Mutating a minibinder against ribosomal protein uL5

The target was the bacterial large ribosomal subunit protein uL5: MKIVSSKTKYKEIVIPKLKETFAYKNPLAIPSIKRVVVNIGIGKLGKEKEKINEMVEVMRAITGQKPLMTKAKKSIAGFKVREGSEVGIKVTLRGKRMWDFIDRLNNVVYPRTRDFQGVKVSSVSKEGDLNLGIKEHIVFPEISAEDARFIFGLQINVVTSANTQEEGDVLFRTLGFPLQDKK

The starting minibinder was: MKYKNLEELKKMTLEEFDKYFTKKQLEMYKAVREGKVPPEENMKLIELKDAALIEILKKKQKEKEKNQ

Predicted structure:
Amino acid sequence: MKIVSSKTKYKEIVIPKLKETFAYKNPLAIPSIKRVVVNIGIGKLGKEKEKINEMVEVMRAITGQKPLMTKAKKSIAGFKVREGSEVGIKVTLRGKRMWDFIDRLNNVVYPRTRDFQGVKVSSVSKEGDLNLGIKEHIVFPEISAEDARFIFGLQINVVTSANTQEEGDVLFRTLGFPLQDKK
Amino acid sequence: MKYKNLEELKKMTLEEFDKYFTKKQLEMYKAVREGKVPPEENMKLIELKDAALIEILKKKQKEKEKNQ
Repeated sequence: MKIVSSKTKYKEIVIPKLKETFAYKNPLAIPSIKRVVVNIGIGKLGKEKEKINEMVEVMRAITGQKPLMTKAKKSIAGFKVREGSEVGIKVTLRGKRMWDFIDRLNNVVYPRTRDFQGVKVSSVSKEGDLNLGIKEHIVFPEISAEDARFIFGLQINVVTSANTQEEGDVLFRTLGFPLQDKK
Repeated sequence: MKYKNLEELKKMTLEEFDKYFTKKQLEMYKAVREGKVPPEENMKLIELKDAALIEILKKKQKEKEKNQ
């Protein structure tokens, strides 16, 4: 059987694997993926509008959505960040765009990542979410390394309905994330 | 890149299966990154893994139905 998308894999393989591993009594208790949040921190850039605009354009290209600017809730004096200052760029992905982004991570981004040794098991939180860092945005195929003015990283959080790290580990490993051996 | 065939893979326990493919996936990523194989080979590995896991899970479901 040929499976072409992570959404189909979740339905056809991941749910059965979770049921086999954890013996759920209530079908609604089976872990699912709720959303993917992509973040770039910009608090140290201050007023470098050109760099921030490039990061916004990159985020739009990578995710297919217009990002939101996040703002500081408190002043951070050591970093010249005032309350209400822009400190990040965020996109929340759901539905088809979420599944397409997961496909791209596992099939394109990780194979292009230099010195990639797998995703640490500790990247799966105790609540069963997944927290990833991408060091260089140019690993995404939408981005030309020749056209990039500077290199920056992304934070990616995959939010689930899981309740334990063990559920998250099985969910993400079966879905195709290259988690390291637990041993 | 050499892999166990589907018949060998579907006889594995789930633990053996996970350990086997964790190793093979990292080897594949390195090979693609170094230009030794095309990216299409990664997709073939993923297809093999998925097919094998489906068969393992089907076998386990049949065993549960017989033992009820």

Every structure and binding effect described here was predicted by computation, not measured.

The first variant put isoleucine in place of the binder's Met43, glutamate in place of Lys44 and phenylalanine in place of Lys49. It outperformed the start in silico and became the template. Residue 43, on helix 3, moved from target Asn107 to Ile3, a plausible partner for a branched hydrocarbon. The other two made no lasting contact, though helix 2 gained some, so no single mutation could be credited.

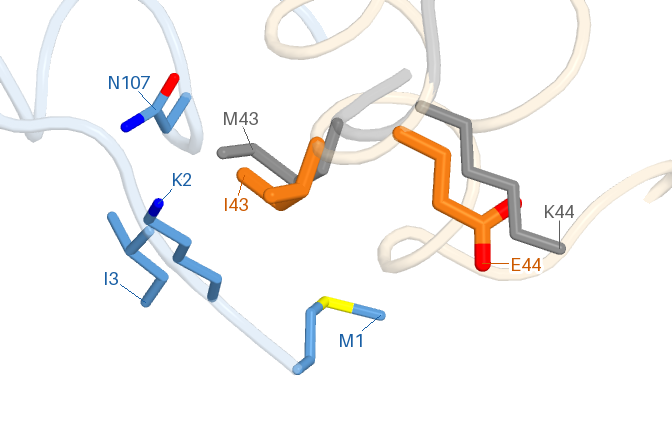
Isoleucine at 43 and glutamate at 44 near target Ile3 and Asn107, with old side chains gray, new ones orange and target residues blue. In every panel, a dashed line is a polar contact in that particular model; some don't hold up in repeat predictions, and the text doesn't count them.

Tryptophan in place of Arg33, on helix 2, sharply decreased predicted affinity. Arginine had hydrogen-bonded to the backbone of target Thr113. The indole lay against Thr113, Arg114 and Asp115 without that bond, and contacts shifted along the helix, suggesting that its bulk suited this polar loop poorly.

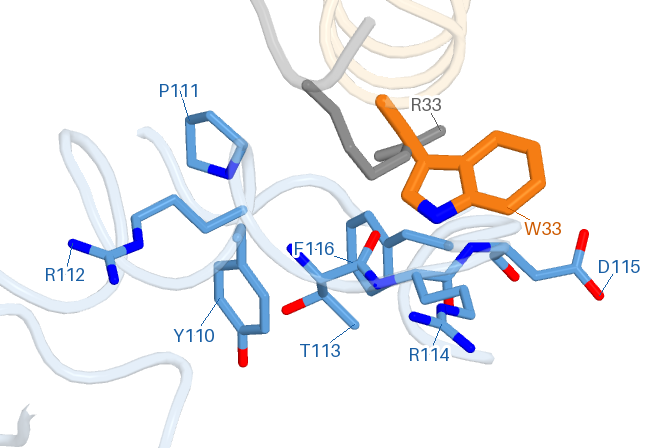
Tryptophan at 33 beside target Thr113, Arg114 and Asp115.

With glutamate in place of Leu26, proline in place of Asp50 and phenylalanine in place of Leu53, the binder underperformed badly in silico and could not be reliably placed. Leu26 had rested on target Phe116 through Gly118, Leu53 on Ile13, and Asp50 had formed a salt bridge with Lys9. Proline removed that charge and may also have distorted helix 3.

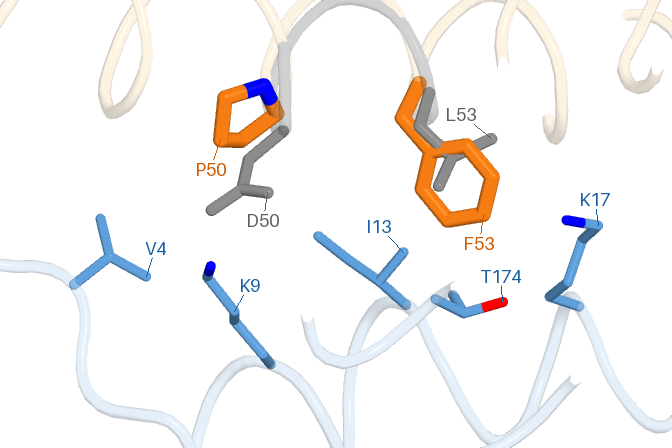
Proline at 50 and phenylalanine at 53, overlaid on the template's pose near target Lys9 and Ile13.

Arginine in place of Glu40, aspartate in place of Glu44 and aspartate in place of Leu57 brought a large decrease in predicted affinity, leaving the docking uncertain. Only Leu57 had consistently touched the target, at Lys17 and Glu20. A carboxylate there would lose nonpolar contact and might repel Glu20.

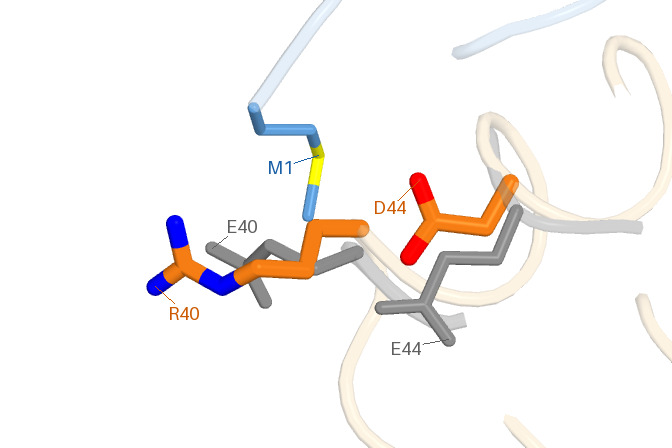
Arginine at 40 and aspartate at 44, overlaid on the template's pose with target Met1.

Phenylalanine in place of Asn42 increased predicted affinity, and this variant became the template. Asparagine had only grazed target Asn106, Asn107 and Pro111, whereas the ring settled against the latter two, probably burying more surface. On helix 2, Gln25 gained a hydrogen bond to the backbone of target Gly176, while Thr22 lost one to Leu179.

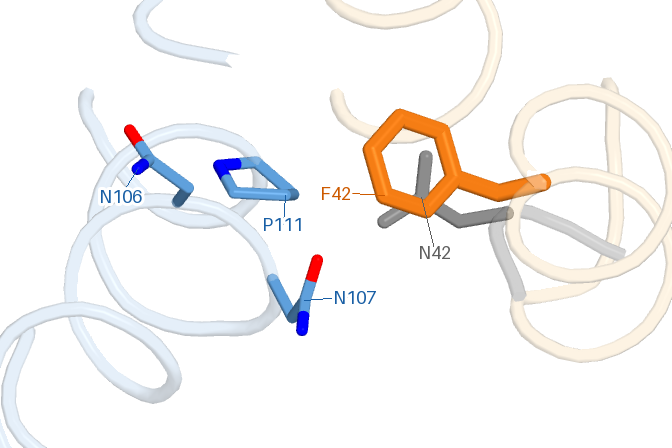
Phenylalanine at 42 with target Asn106, Asn107 and Pro111.

Tryptophan in place of both Asp18 and Leu57, with threonine in place of Phe42, underperformed severely in silico and gave no dependable complex. The mutations removed Asp18's salt bridge to target Lys17 and the newly acquired ring, and may have crowded Leu57's site against target Pro16, Lys17 and Glu20.

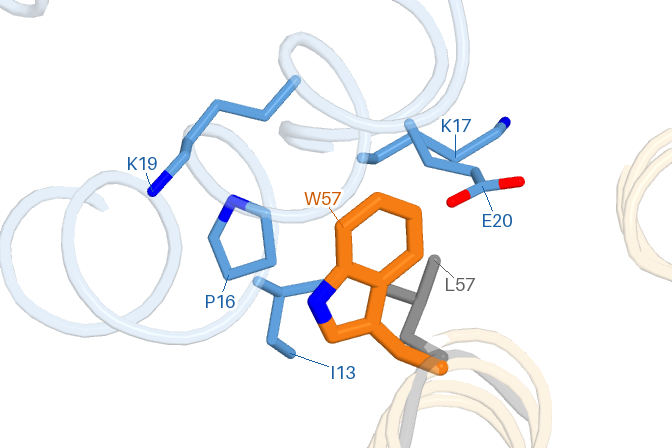
Tryptophan at 57, overlaid on the template's pose near target Pro16, Lys17 and Glu20.

For tryptophan in place of Tyr29 and threonine in place of Ile46, predicted affinity decreased steeply. The indole kept tyrosine's contacts with target Tyr110, Pro111, Phe116 and Pro178 but lost the hydrogen bond to the Asn106 backbone. That loss was a likely contributor, although residue 46 also gave up a faint contact with target Asn107.

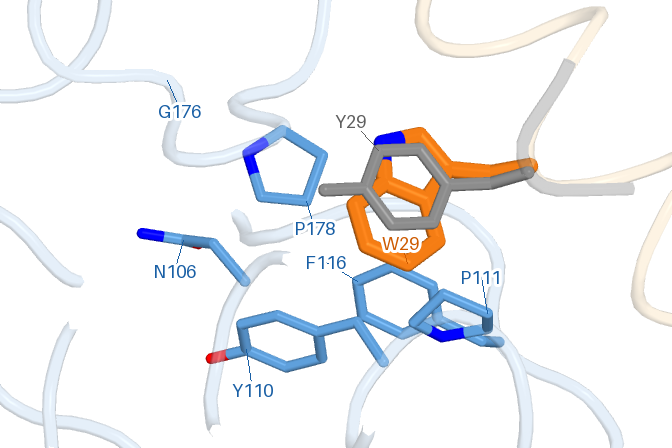
Tryptophan at 29 among target Asn106, Tyr110, Pro111, Phe116 and Pro178.

A variant with glutamine in place of Phe21, tyrosine in place of Leu26 and aspartate in place of Ile46 greatly underperformed in silico, with no trustworthy binding mode. Leu26 had leaned on target Pro178, while the other two only brushed the target. Making those two hydrophobic positions polar may have unsettled the binder's own fold.

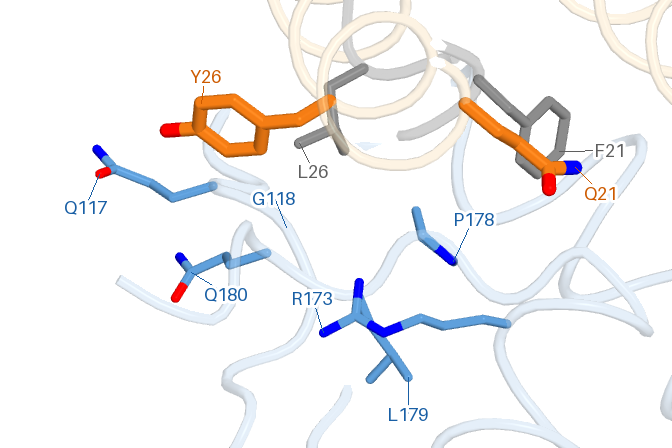
Tyrosine at 26 and glutamine at 21 near target Gln117, Arg173 and Pro178.

Predicted affinity decreased heavily with lysine in place of Arg33, arginine in place of Leu53 and tryptophan in place of Ile54, and the binder's position became uncertain. Arg33 had touched target Thr113 and Arg114. Leu53 and Ile54 had both covered target Ile13, where a charge and a bulky ring presumably fitted poorly.

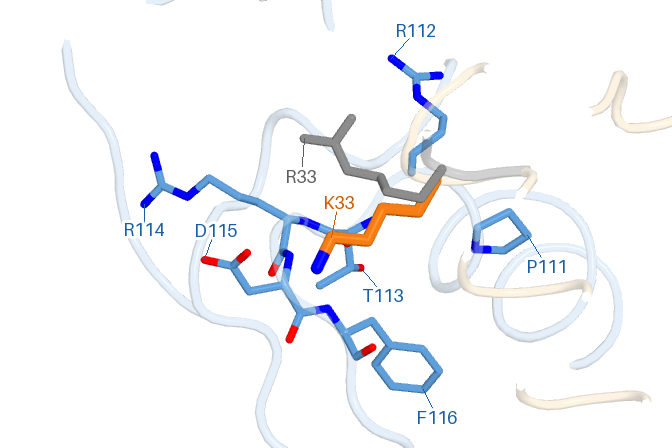
Lysine at 33, overlaid on the template's pose near target Thr113 and Arg114.

Isoleucine in place of Leu26, on its own, underperformed in silico. The side chain left target Pro178 for Gly118, and the binder's Glu47 lost a hydrogen bond to the backbone of target Ile3. Since the two residues are isomers, shape seemed to matter here, with isoleucine branching closer to the helix.

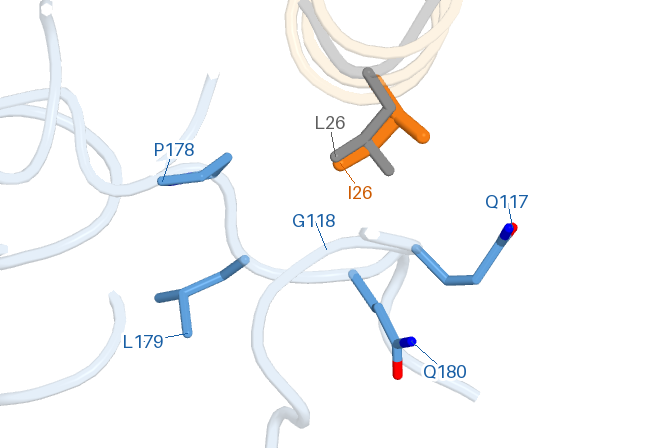
Isoleucine at 26 with target Gly118 and Pro178.

Methionine in place of Gln25, glutamate in place of Leu48 and alanine in place of Leu57 caused a major decrease in predicted affinity, and no convincing complex emerged. Methionine could not reproduce glutamine's hydrogen bond to target Gly176, and alanine was probably too short to cover Pro16, Lys17 and Glu20. Leu48 had made no persistent target contact.

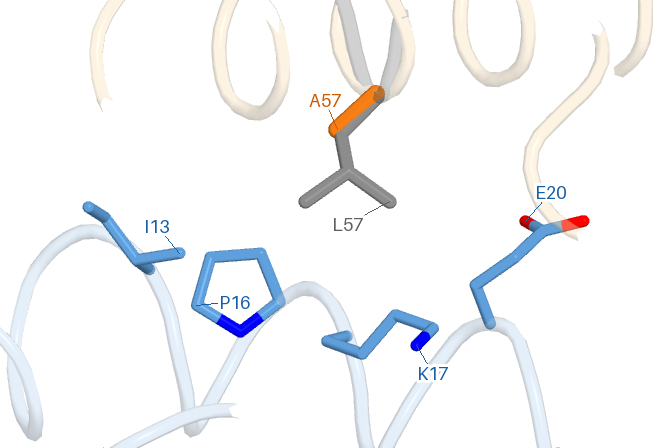
Alanine at 57, overlaid on the template's pose near target Pro16, Lys17 and Glu20.

Serine in place of Thr22, paired with isoleucine in place of Leu26, decreased predicted affinity. Residue 22 traded contact with target Asp181 for a hydrogen bond to Arg173, and Ile26 again moved from Pro178 to Gly118. The new bond apparently did not compensate.

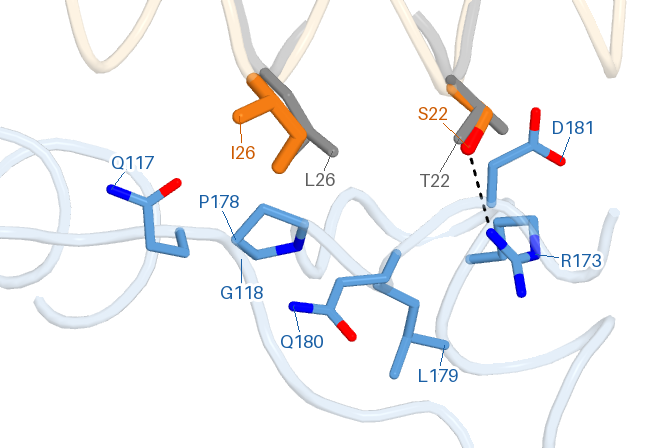
Isoleucine at 26 and serine at 22 near target Gly118, Arg173, Pro178 and Asp181.

Lysine in place of Glu47 and serine in place of Asp50 underperformed by a wide margin in silico, without a reliable docking. Glu47 had lain against target Lys2 and bonded to the Ile3 backbone, while Asp50 had paired with Lys9. Removing both acids and adding a positive charge near two lysines was probably unfavorable.

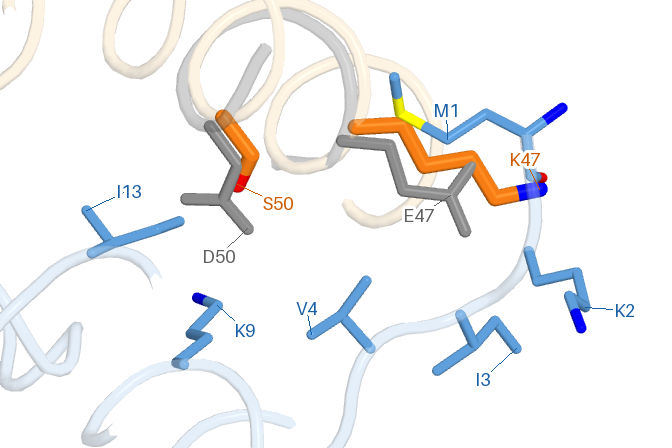
Lysine at 47 and serine at 50, overlaid on the template's pose near target Lys2, Ile3 and Lys9.

Alanine in place of Ile43, asparagine in place of Glu47 and arginine in place of Lys59 together outperformed the template in silico and were carried forward. Asn47 hydrogen-bonded to the backbone of target Lys2 and Val4, so an acid was not required there. Ala43 touched target Met1 and Ile3, and its small size perhaps let the binder's Phe42 and Ile46 reach Ile3 as well. Arg59 had no regular target partner.

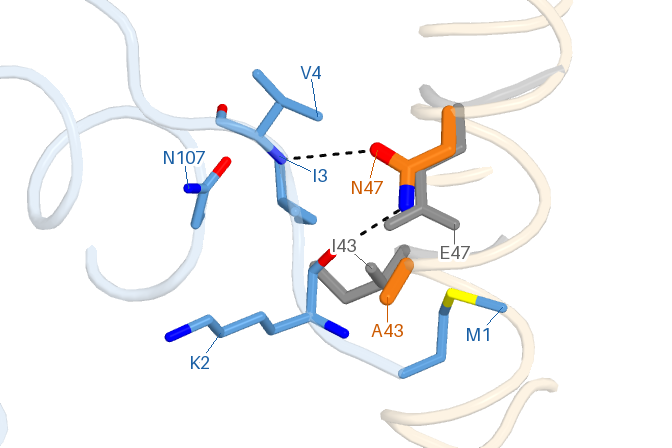
Asparagine at 47 and alanine at 43 beside target Met1 through Val4.

With methionine in place of Tyr29 and valine in place of Ile54, predicted affinity decreased. Val54 still touched target Ile13. Like tryptophan earlier, methionine kept the contacts with target Tyr110, Pro111, Phe116 and Pro178 but lost the bond to Asn106, again implicating the tyrosine hydroxyl, though neither variant isolated it.

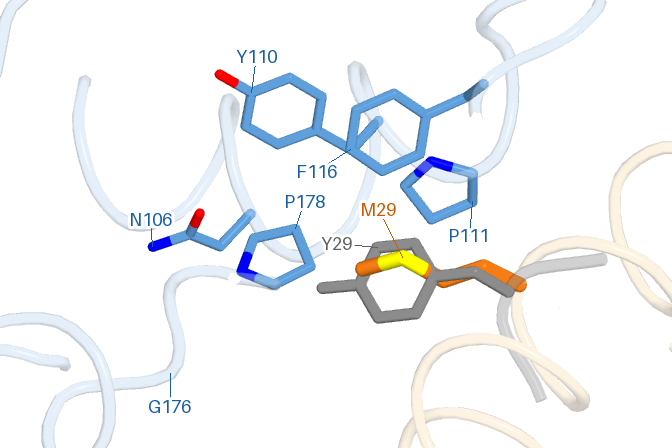
Methionine at 29 among target Asn106, Tyr110, Pro111, Phe116 and Pro178.

Phenylalanine in place of Leu6 and leucine in place of Val32 increased predicted affinity, giving a new template. Residue 6, on helix 1, stayed clear of the interface. Leu32 met target Pro111 as valine had, while the binder's Phe42 left Asn107 and Pro111. These contacts did not explain the gain.

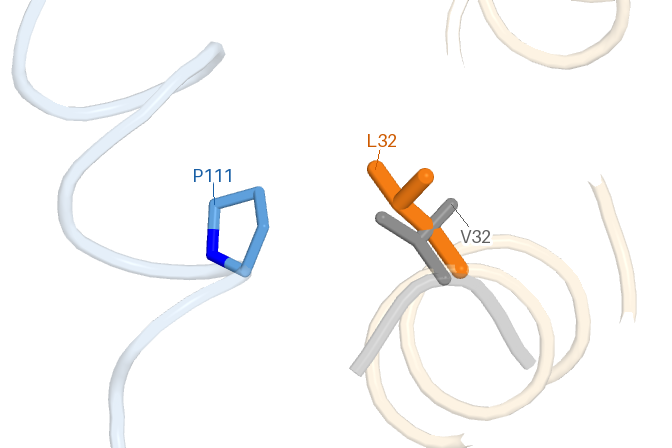
Leucine at 32 beside target Pro111.

Phenylalanine in place of Ala43, glutamine in place of Asn47 and arginine in place of Lys60 underperformed in silico. Phe43 touched target Met1, Ile3 and Asn107, but the binder's Phe42 and Ile46 lost Ile3, perhaps crowded out. The longer Gln47 kept the backbone bond to target Lys2 but not Val4. Arg60 preserved the salt bridge to target Glu20.

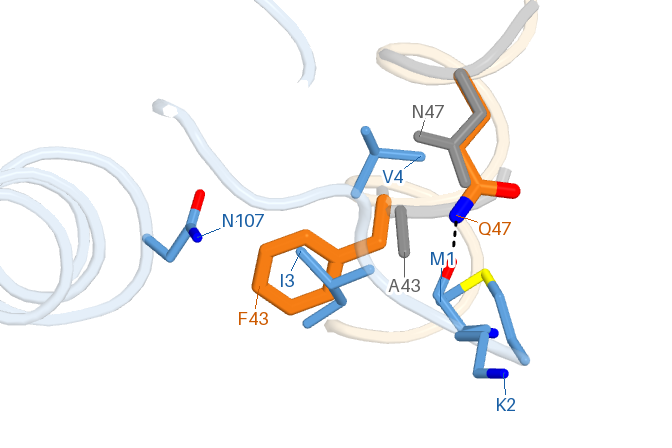
Glutamine at 47 and phenylalanine at 43 near target Lys2, Ile3, Val4 and Asn107.

The best design was therefore the template carrying Phe6 and Leu32, along with Phe42, Ala43, Glu44, Asn47, Phe49 and Arg59. It far outperformed the start in silico, with a confidently modelled interface.

Its sequence was: MKYKNFEELKKMTLEEFDKYFTKKQLEMYKALREGKVPPEEFAELINLFDAALIEILKRKQKEKEKNQ

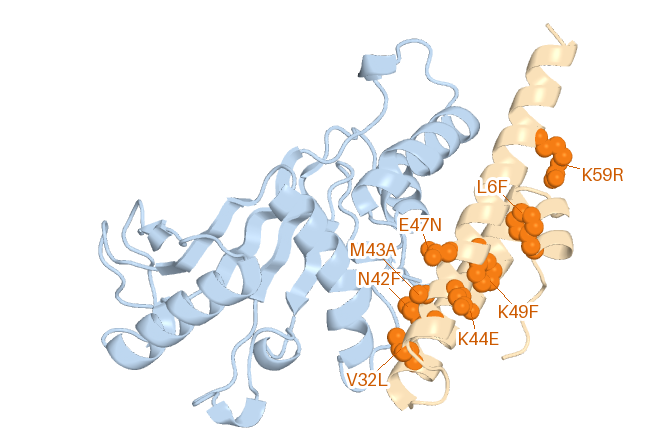
The final complex, with the target pale blue, the binder pale orange and side chains that differ from the start as orange spheres.

On helix 2, the predictions favored tyrosine at 29, filling the site around target Tyr110, Pro111, Phe116 and Pro178 while bonding to the Asn106 backbone. Leucines at 26 and 32 covered target Pro178 and Pro111, and Gln25 bonded to the Gly176 backbone. On helix 3, they favored Phe42, a small residue at 43 and Ile46 around target Ile3, with asparagine at 47 bonding to the neighboring backbone. Aliphatic side chains suited 53 and 54, over target Ile13, and 57, over Pro16, Lys17 and Glu20. Charge pairs completed the interface, with Asp18 and Asp50 facing target Lys17 and Lys9, and Lys60 and Lys64 facing Glu20.

The clearest mutations to avoid were tryptophan at 33 and isoleucine at 26, each tested alone. From combined mutations, and so less certainly, the predictions also disfavored replacing Tyr29, Asp50 or Leu57, putting positive charge at 47, and adding bulk at 43 or around target Ile13.